The target is the ascorbate-specific PTS system EIIA component from Thermococcus.

Target sequence: METICLEDIKTNVEVATWEESVKVAGEILYKNGKITKDYILGMIETIKKLGPYAVIAPGIALPHARPEDGALKVGISIVVLNNPINFGSPNDPVKVVIAFSAPDKTSHVQLLQELAKLLSDEEIRGKLANAKTPQEVVEIIESFKSERSEERN

Starting nanobody, numbered sequentially rather than by an antibody scheme: QVQLVESGGGLVQAGGSLRLSCAASRRLSDFVNMAWFRQAPGKEREFVAKINVLFGTITYGDSVKGRFTISRDNAEYLVYLQMDSLKPEDTAVYYCAAGLDLRSVPDPRLWDYWGQGTQVTVSS

Predicted starting complex, target first:
Amino acid sequence: METICLEDIKTNVEVATWEESVKVAGEILYKNGKITKDYILGMIETIKKLGPYAVIAPGIALPHARPEDGALKVGISIVVLNNPINFGSPNDPVKVVIAFSAPDKTSHVQLLQELAKLLSDEEIRGKLANAKTPQEVVEIIESFKSERSEERN
Amino acid sequence: QVQLVESGGGLVQAGGSLRLSCAASRRLSDFVNMAWFRQAPGKEREFVAKINVLFGTITYGDSVKGRFTISRDNAEYLVYLQMDSLKPEDTAVYYCAAGLDLRSVPDPRLWDYWGQGTQVTVSS
């Protein structure tokens, strides 16, 4: 998983709808050169068509679109909401929205595997949901990655 | 490259049970979703059950909920479908599918790999 930077993260975000939360997460990726504006629309349209497939764990949504919708580079954005919102999933309400992009299927699967390792831990999901600053989010993720680096040795 | 091979189909009386297996040529963790679909003669392919192999989330089709159970082998190469309380309406070819994307929902068009299928026939 690529290094997560403070510019990839927003905390204390207030939105009224799941669409707004996806737009906030998508704008981060767009600003950082990872996607086109069409990709943001693609993420929203995919959820409308398929339902809330992206809410894969309690409180966590992973919106994404097809590479063809405008994925330029591998990227992640993390949005921590002040107010949890509903996507229409059994895993609602959502507190953390993690949008991602991958230009090819290999990068796509690898990124999801890394995210699954991070997000399968209920304690990690809780820490992310309660994070107050982008720095706290980085620290949570970097602490997790350090533990896995030691495990590989 | 990726191969999915179903087994365990056969003839069974109504009310009986049957267990299907799907052997994958790669570790299940190389995929995102694994599923069972089925297709009766003259009907469209119908979603049966899905397991997200990365996050552990399971989803069932309404017609099989409470009767069928999807699971996987700890060795990470096999997906099972335990079918209990079988009905004649469950008669179909059952297909294993694998998806590389979270968007692998109950739409057959959104799955990347398919097995050849195994016949299940439930007699009355």

All structures and outcomes here are computed rather than measured, and real binding may differ.

The predicted grip of the R103L variant on the target loosens. In CDR3, R103 rests against target T46, L50, Y53, H64 and the like-charged R66. Leucine removes that charge pairing and meets target A65, but both it and binder L110 lose target L50, which may outweigh the relief.

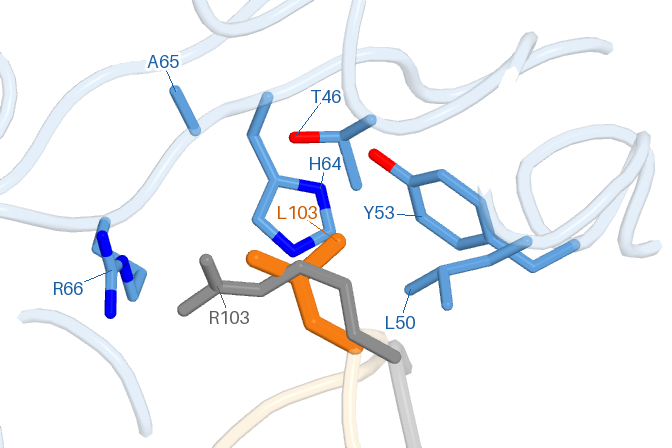
R103L (old side chain gray, new orange) among target T46, L50, Y53, H64, A65 and R66 (blue). In every panel, a dashed line is a polar contact in that particular model; the text counts only contacts that most of the models share.

The R103K variant is expected to bind more tightly than the starting nanobody and becomes the parent sequence. Lysine keeps target T46, L50, Y53 and H64 and hydrogen-bonds to the A65 backbone, although binder D101 packs less against target H108. Lysine also avoids target R66, plausibly easing repulsion without sacrificing reach.

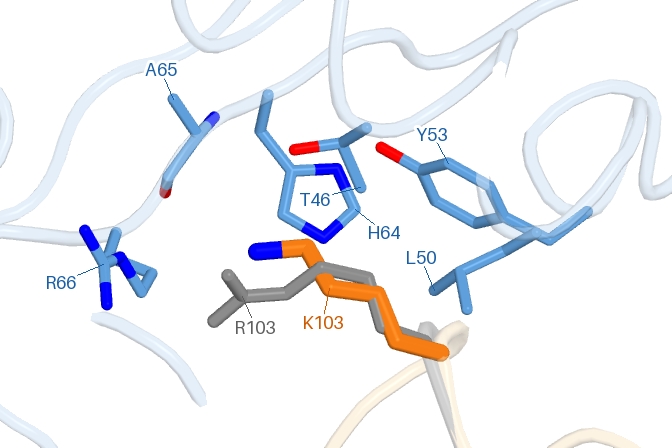
R103K with target T46, L50, Y53, H64, A65 and R66.

According to the prediction, the N33Y variant binds about as well as the parent sequence, which is retained. This CDR1 asparagine has no lasting contact, and tyrosine only grazes target I56. A hydrogen bond gained between binder D101 and target H108 brings no evident benefit.

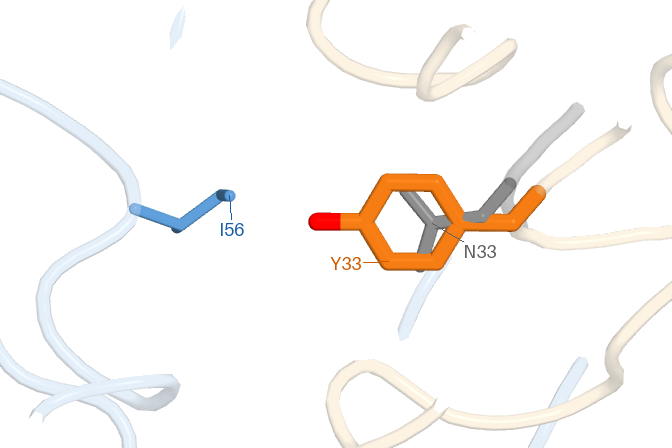
N33Y beside target I56.

T57Q with V105G likely makes a tighter binder, and both replacements are carried forward. In CDR2, glutamine settles against target I56, which threonine only brushes. In CDR3, glycine gives up valine's contact with target L50, while D101 gains a hydrogen bond to target H108. Better packing may contribute, but neither replacement is tested alone.

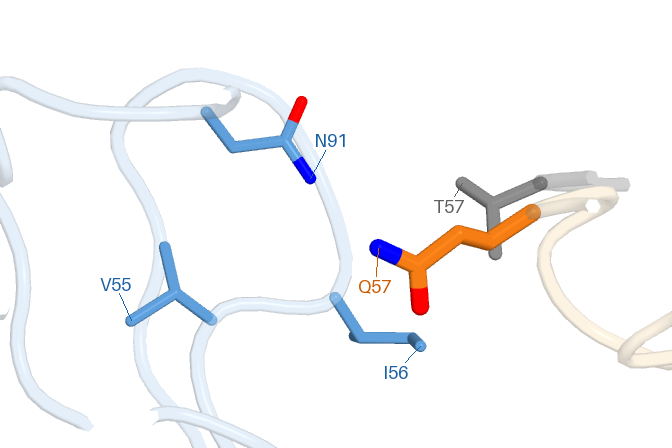
T57Q with target V55, I56 and N91.

With N52D and L54P, the modelled grip loosens sharply. In CDR2, aspartate largely loses asparagine's contact with target I56, and proline keeps leucine's contact with target Q113 but not L112. Binder V32 gains target V109, while binder L102 loses target L62. Poorer coverage of this nonpolar surface is a plausible cause.

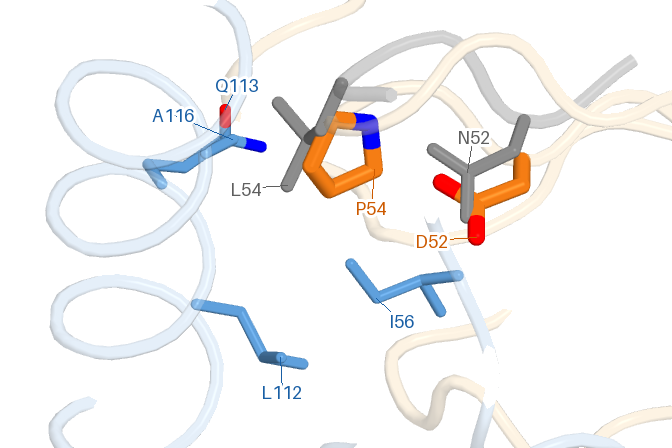
N52D and L54P with target I56, L112, Q113 and A116.

The variant carrying L100S and K103S is expected to bind far less tightly than the parent sequence. In CDR3, S100 preserves the backbone hydrogen bond to target H108 but trades V109 for K105. Binder S103 retains target Y53 and loses T46 and L50. The serines seem too short to replace the lost packing.

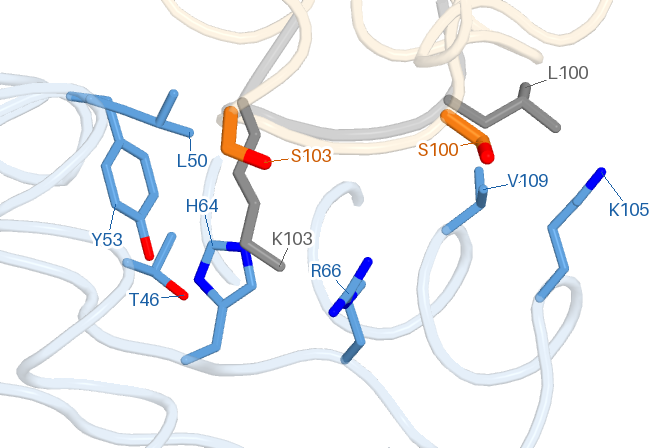
L100S and K103S with target T46, L50, Y53, H64, R66, K105 and V109.

By prediction, the N52W and L102N variant binds much worse. In the parent sequence, N52 contacts target I56, and L102 in CDR3 nestles among target Y53, I56, L62, H64 and L112. The variant cannot be placed reliably, so crowding by tryptophan and a polar mismatch at 102 remain conjectures.

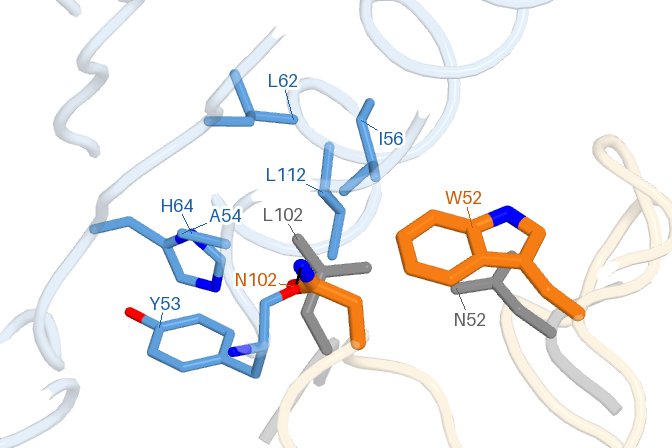
N52W and L102N with target Y53, A54, I56, L62, H64 and L112.

L54V with D101P likely makes a far looser binder. Binder L54 normally lies against target L112 and Q113, while D101 hydrogen-bonds to target H64 and H108. No dependable arrangement emerges for the variant, though proline lacks the carboxylate that suits those histidines and could distort CDR3.

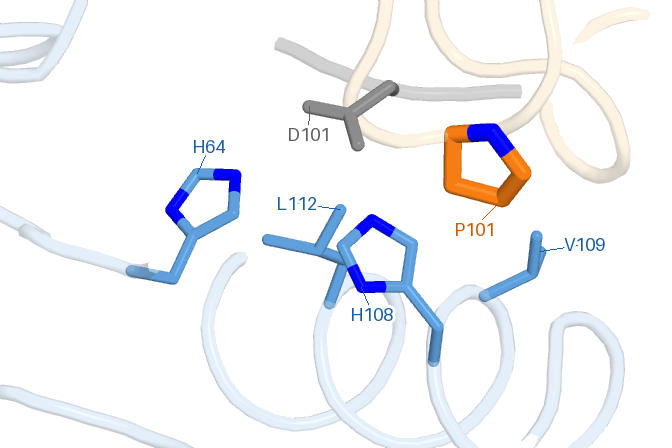
D101P, overlaid on the parent's pose, with target H64, H108, V109 and L112.

The computed grip of the L102M variant loosens. Methionine meets the same target residues as leucine, Y53, I56, L62, H64 and L112, and binder K103 gains a hydrogen bond to target H64. The contacts do not explain the loss; branched leucine may simply fit better than flexible methionine.

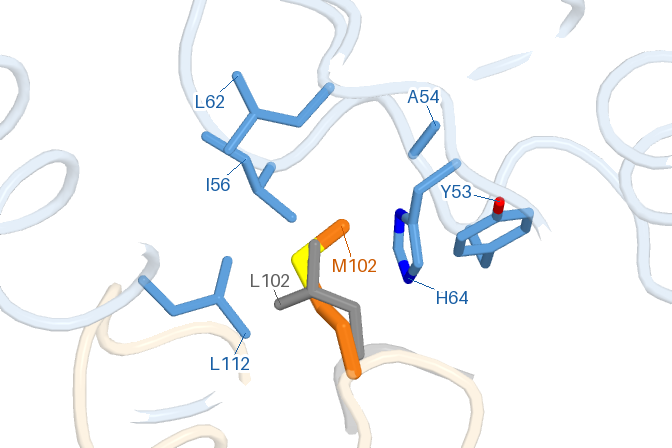
L102M with target Y53, A54, I56, L62, H64 and L112.

The F55A and L100H variant is predicted to bind far less tightly than the parent sequence. In CDR2, F55 spans target I56, L62, A116 and L119, a hydrophobic patch that alanine could hardly cover. Binder L100 contacts target V109 and bonds through its backbone to H108. The variant's placement is too uncertain to assign new contacts.

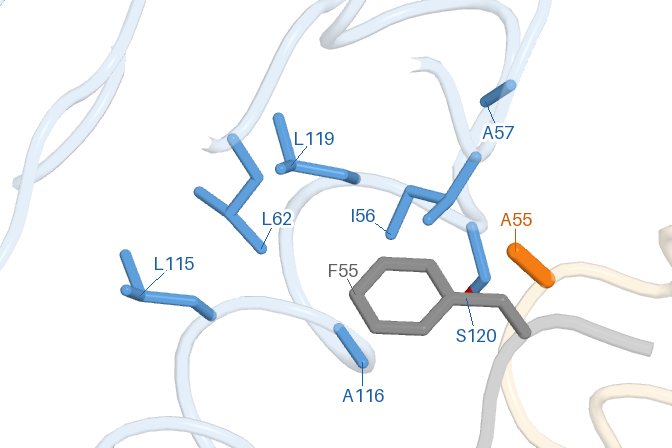
F55A with target I56, A57, L62, L115, A116, L119 and S120.

According to the prediction, the F55L and L100Q variant binds much worse. Leucine at 55 keeps target I56 and A116 and adds S120, but loses L62 and L119. Glutamine at 100 touches target K105 and V109 without the backbone bond to H108. Either loss could matter, and binder L54 gaining target A116 does not compensate.

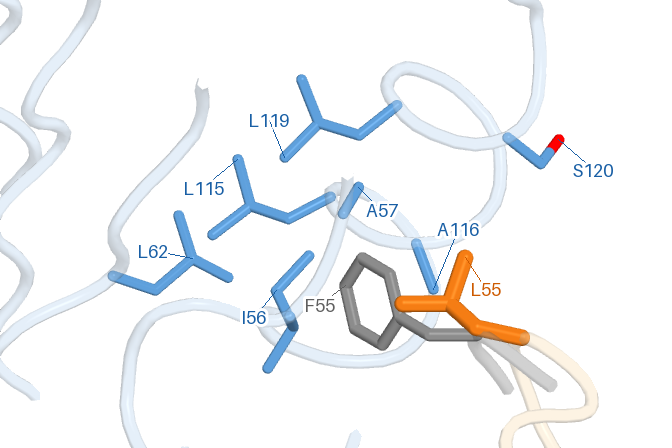
F55L with target I56, A57, L62, L115, A116, L119 and S120.

L102N alone likely makes the binder far looser than the parent sequence. Asparagine retains target H64 and L112 but loses Y53, I56 and L62, and binder D101 loses its bond to target H108. Since asparagine resembles leucine in outline, this largely nonpolar pocket appears to need hydrophobicity as well as shape.

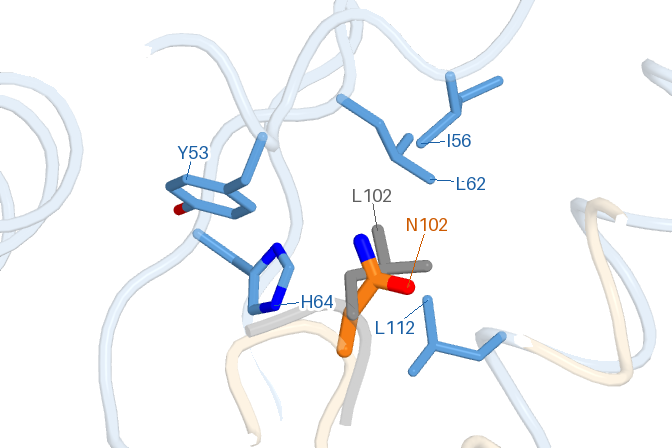
L102N with target Y53, I56, L62, H64 and L112.

With N52S and D101K, the predicted grip weakens greatly. The replacements shorten a side chain resting on target I56 and reverse the charge of the one bonding to target H64 and H108. Lysine may suit these histidines and nearby K105 poorly, but the variant has no trustworthy pose to confirm this.

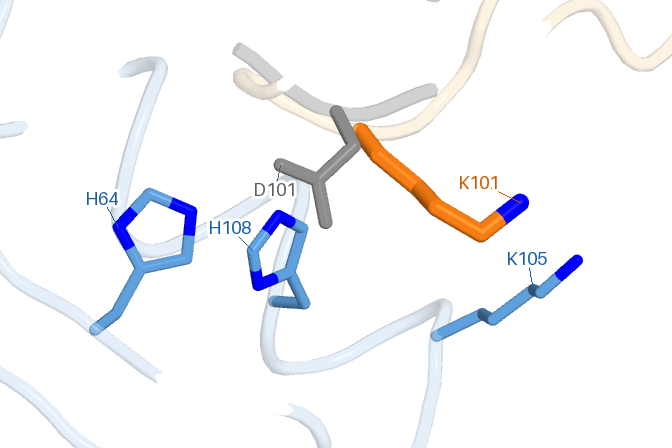
D101K, overlaid on the parent's pose, with target H64, K105 and H108.

The variant combining F55L and L102M is expected to bind much less tightly. Binder position 55 loses target L62 and L119, and position 102 loses target Y53 and H64. The decline exceeds that of L102M alone, suggesting that the aromatic ring supplies coverage that leucine cannot.

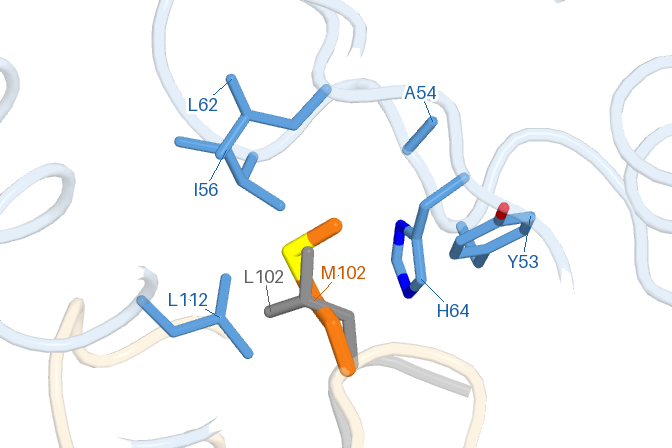
L102M, from the pairing with F55L, with target Y53, A54, I56, L62, H64 and L112.

As modelled, the Q57Y and L102M variant binds far worse than the parent sequence. Tyrosine keeps glutamine's contact with target I56, adds A57 and hydrogen-bonds to N91. However, methionine loses target L62, and binder D101 loses its bond to target H108. New contacts at the edge apparently cannot offset a disturbed centre.

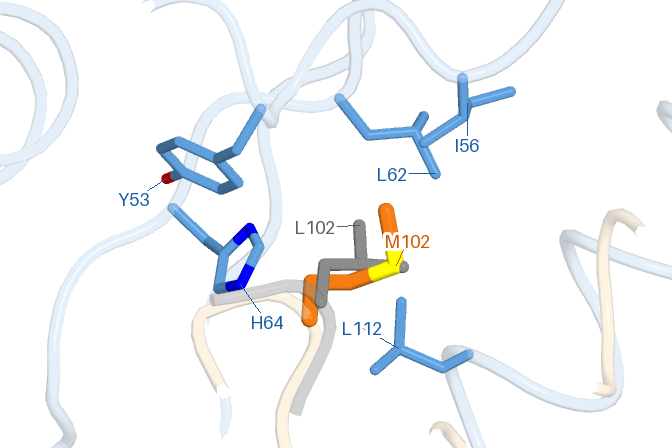
L102M, from the pairing with Q57Y, with target Y53, I56, L62, H64 and L112.

D30N with L54S likely makes a much looser binder. In CDR1, D30 merely skims target V109 and Q113, and asparagine skims only V109. Serine exchanges leucine's packing against target L112 and Q113 for glancing contacts with Q113, A116 and S120. That loss seems the likelier cause, although it is not isolated.

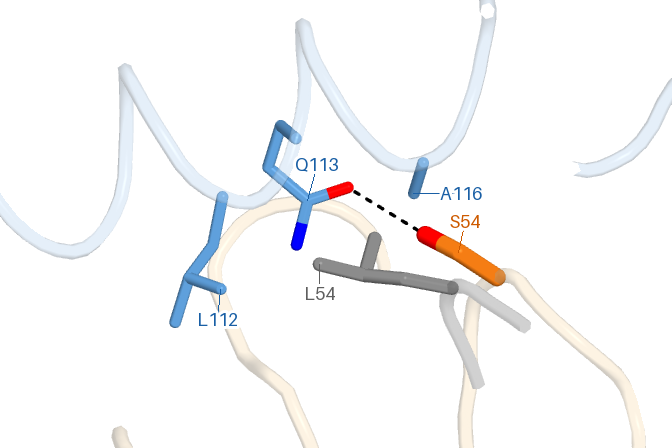
L54S with target L112, Q113 and A116.

With N33Y and V53T, the predicted grip tightens, and both enter the parent sequence. Tyrosine again adds only a faint contact with target I56, and neither valine nor threonine at CDR2 position 53 engages the target steadily. The contacts leave the gain unexplained. As N33Y was neutral in an earlier parent, V53T or the combination may act indirectly.

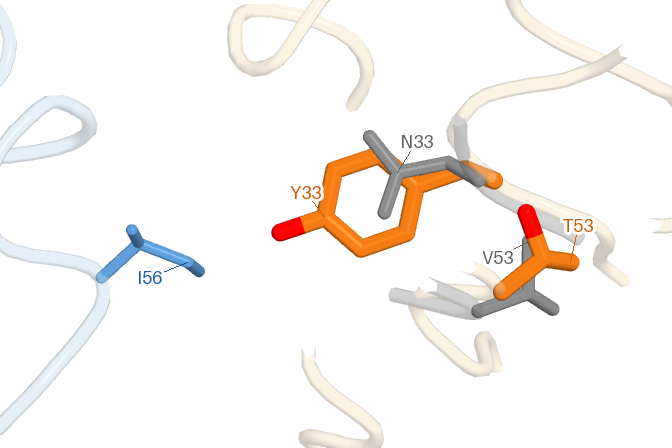
N33Y and V53T with target I56.

The D30E and L54V variant is expected to bind far less tightly than this new parent sequence. Glutamate still grazes target V109 but no longer Q113. Valine keeps target Q113 and trades L112 for A116, while binder D101 loses its bond to target H108. Like proline and serine, valine may be too short to reach target L112.

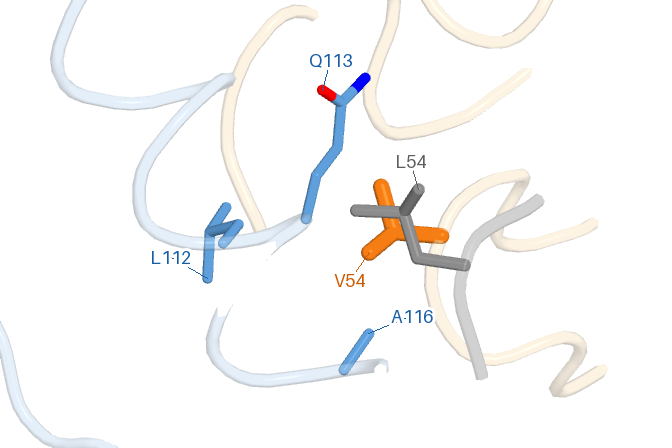
L54V with target L112, Q113 and A116.

The best design carries N33Y, V53T, T57Q, R103K and V105G. It is predicted to bind far better than the starting nanobody, with a confidently modelled interface.

Final sequence: QVQLVESGGGLVQAGGSLRLSCAASRRLSDFVYMAWFRQAPGKEREFVAKINTLFGQITYGDSVKGRFTISRDNAEYLVYLQMDSLKPEDTAVYYCAAGLDLKSGPDPRLWDYWGQGTQVTVSS

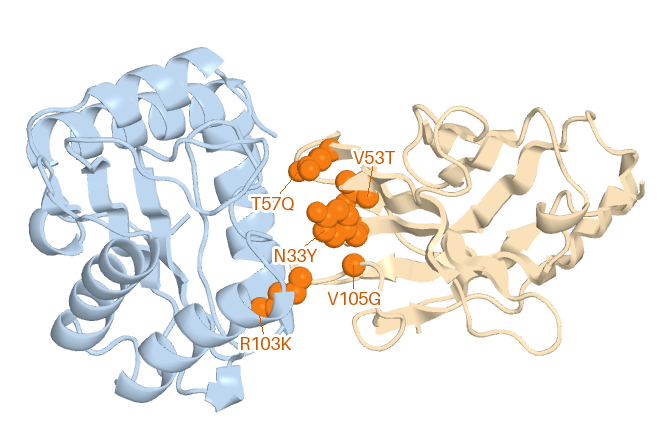
The final complex, with the target pale blue, the binder pale orange and the changed side chains as orange spheres.

The predictions favor a binder that covers the target's hydrophobic surface around I56, L62 and L112 using leucine at 102, phenylalanine at 55 and leucine at 54, with glutamine at 57 alongside. In CDR3, they favor aspartate at 101 for target H64 and H108, leucine at 100 for target V109, and lysine at 103 to reach target T46, L50 and Y53 while avoiding R66. The evidence is most direct at 102 and 103, since the others change only in pairs. Untested supporting contacts join binder V32 to target L112, the binder S29 backbone to target Q113, and binder D112 to target K105 by a salt bridge. The predictions disfavor smaller or more polar replacements for the hydrophobic side chains, even methionine at 102, along with loss of the carboxylate at 101 or a shorter side chain at 103.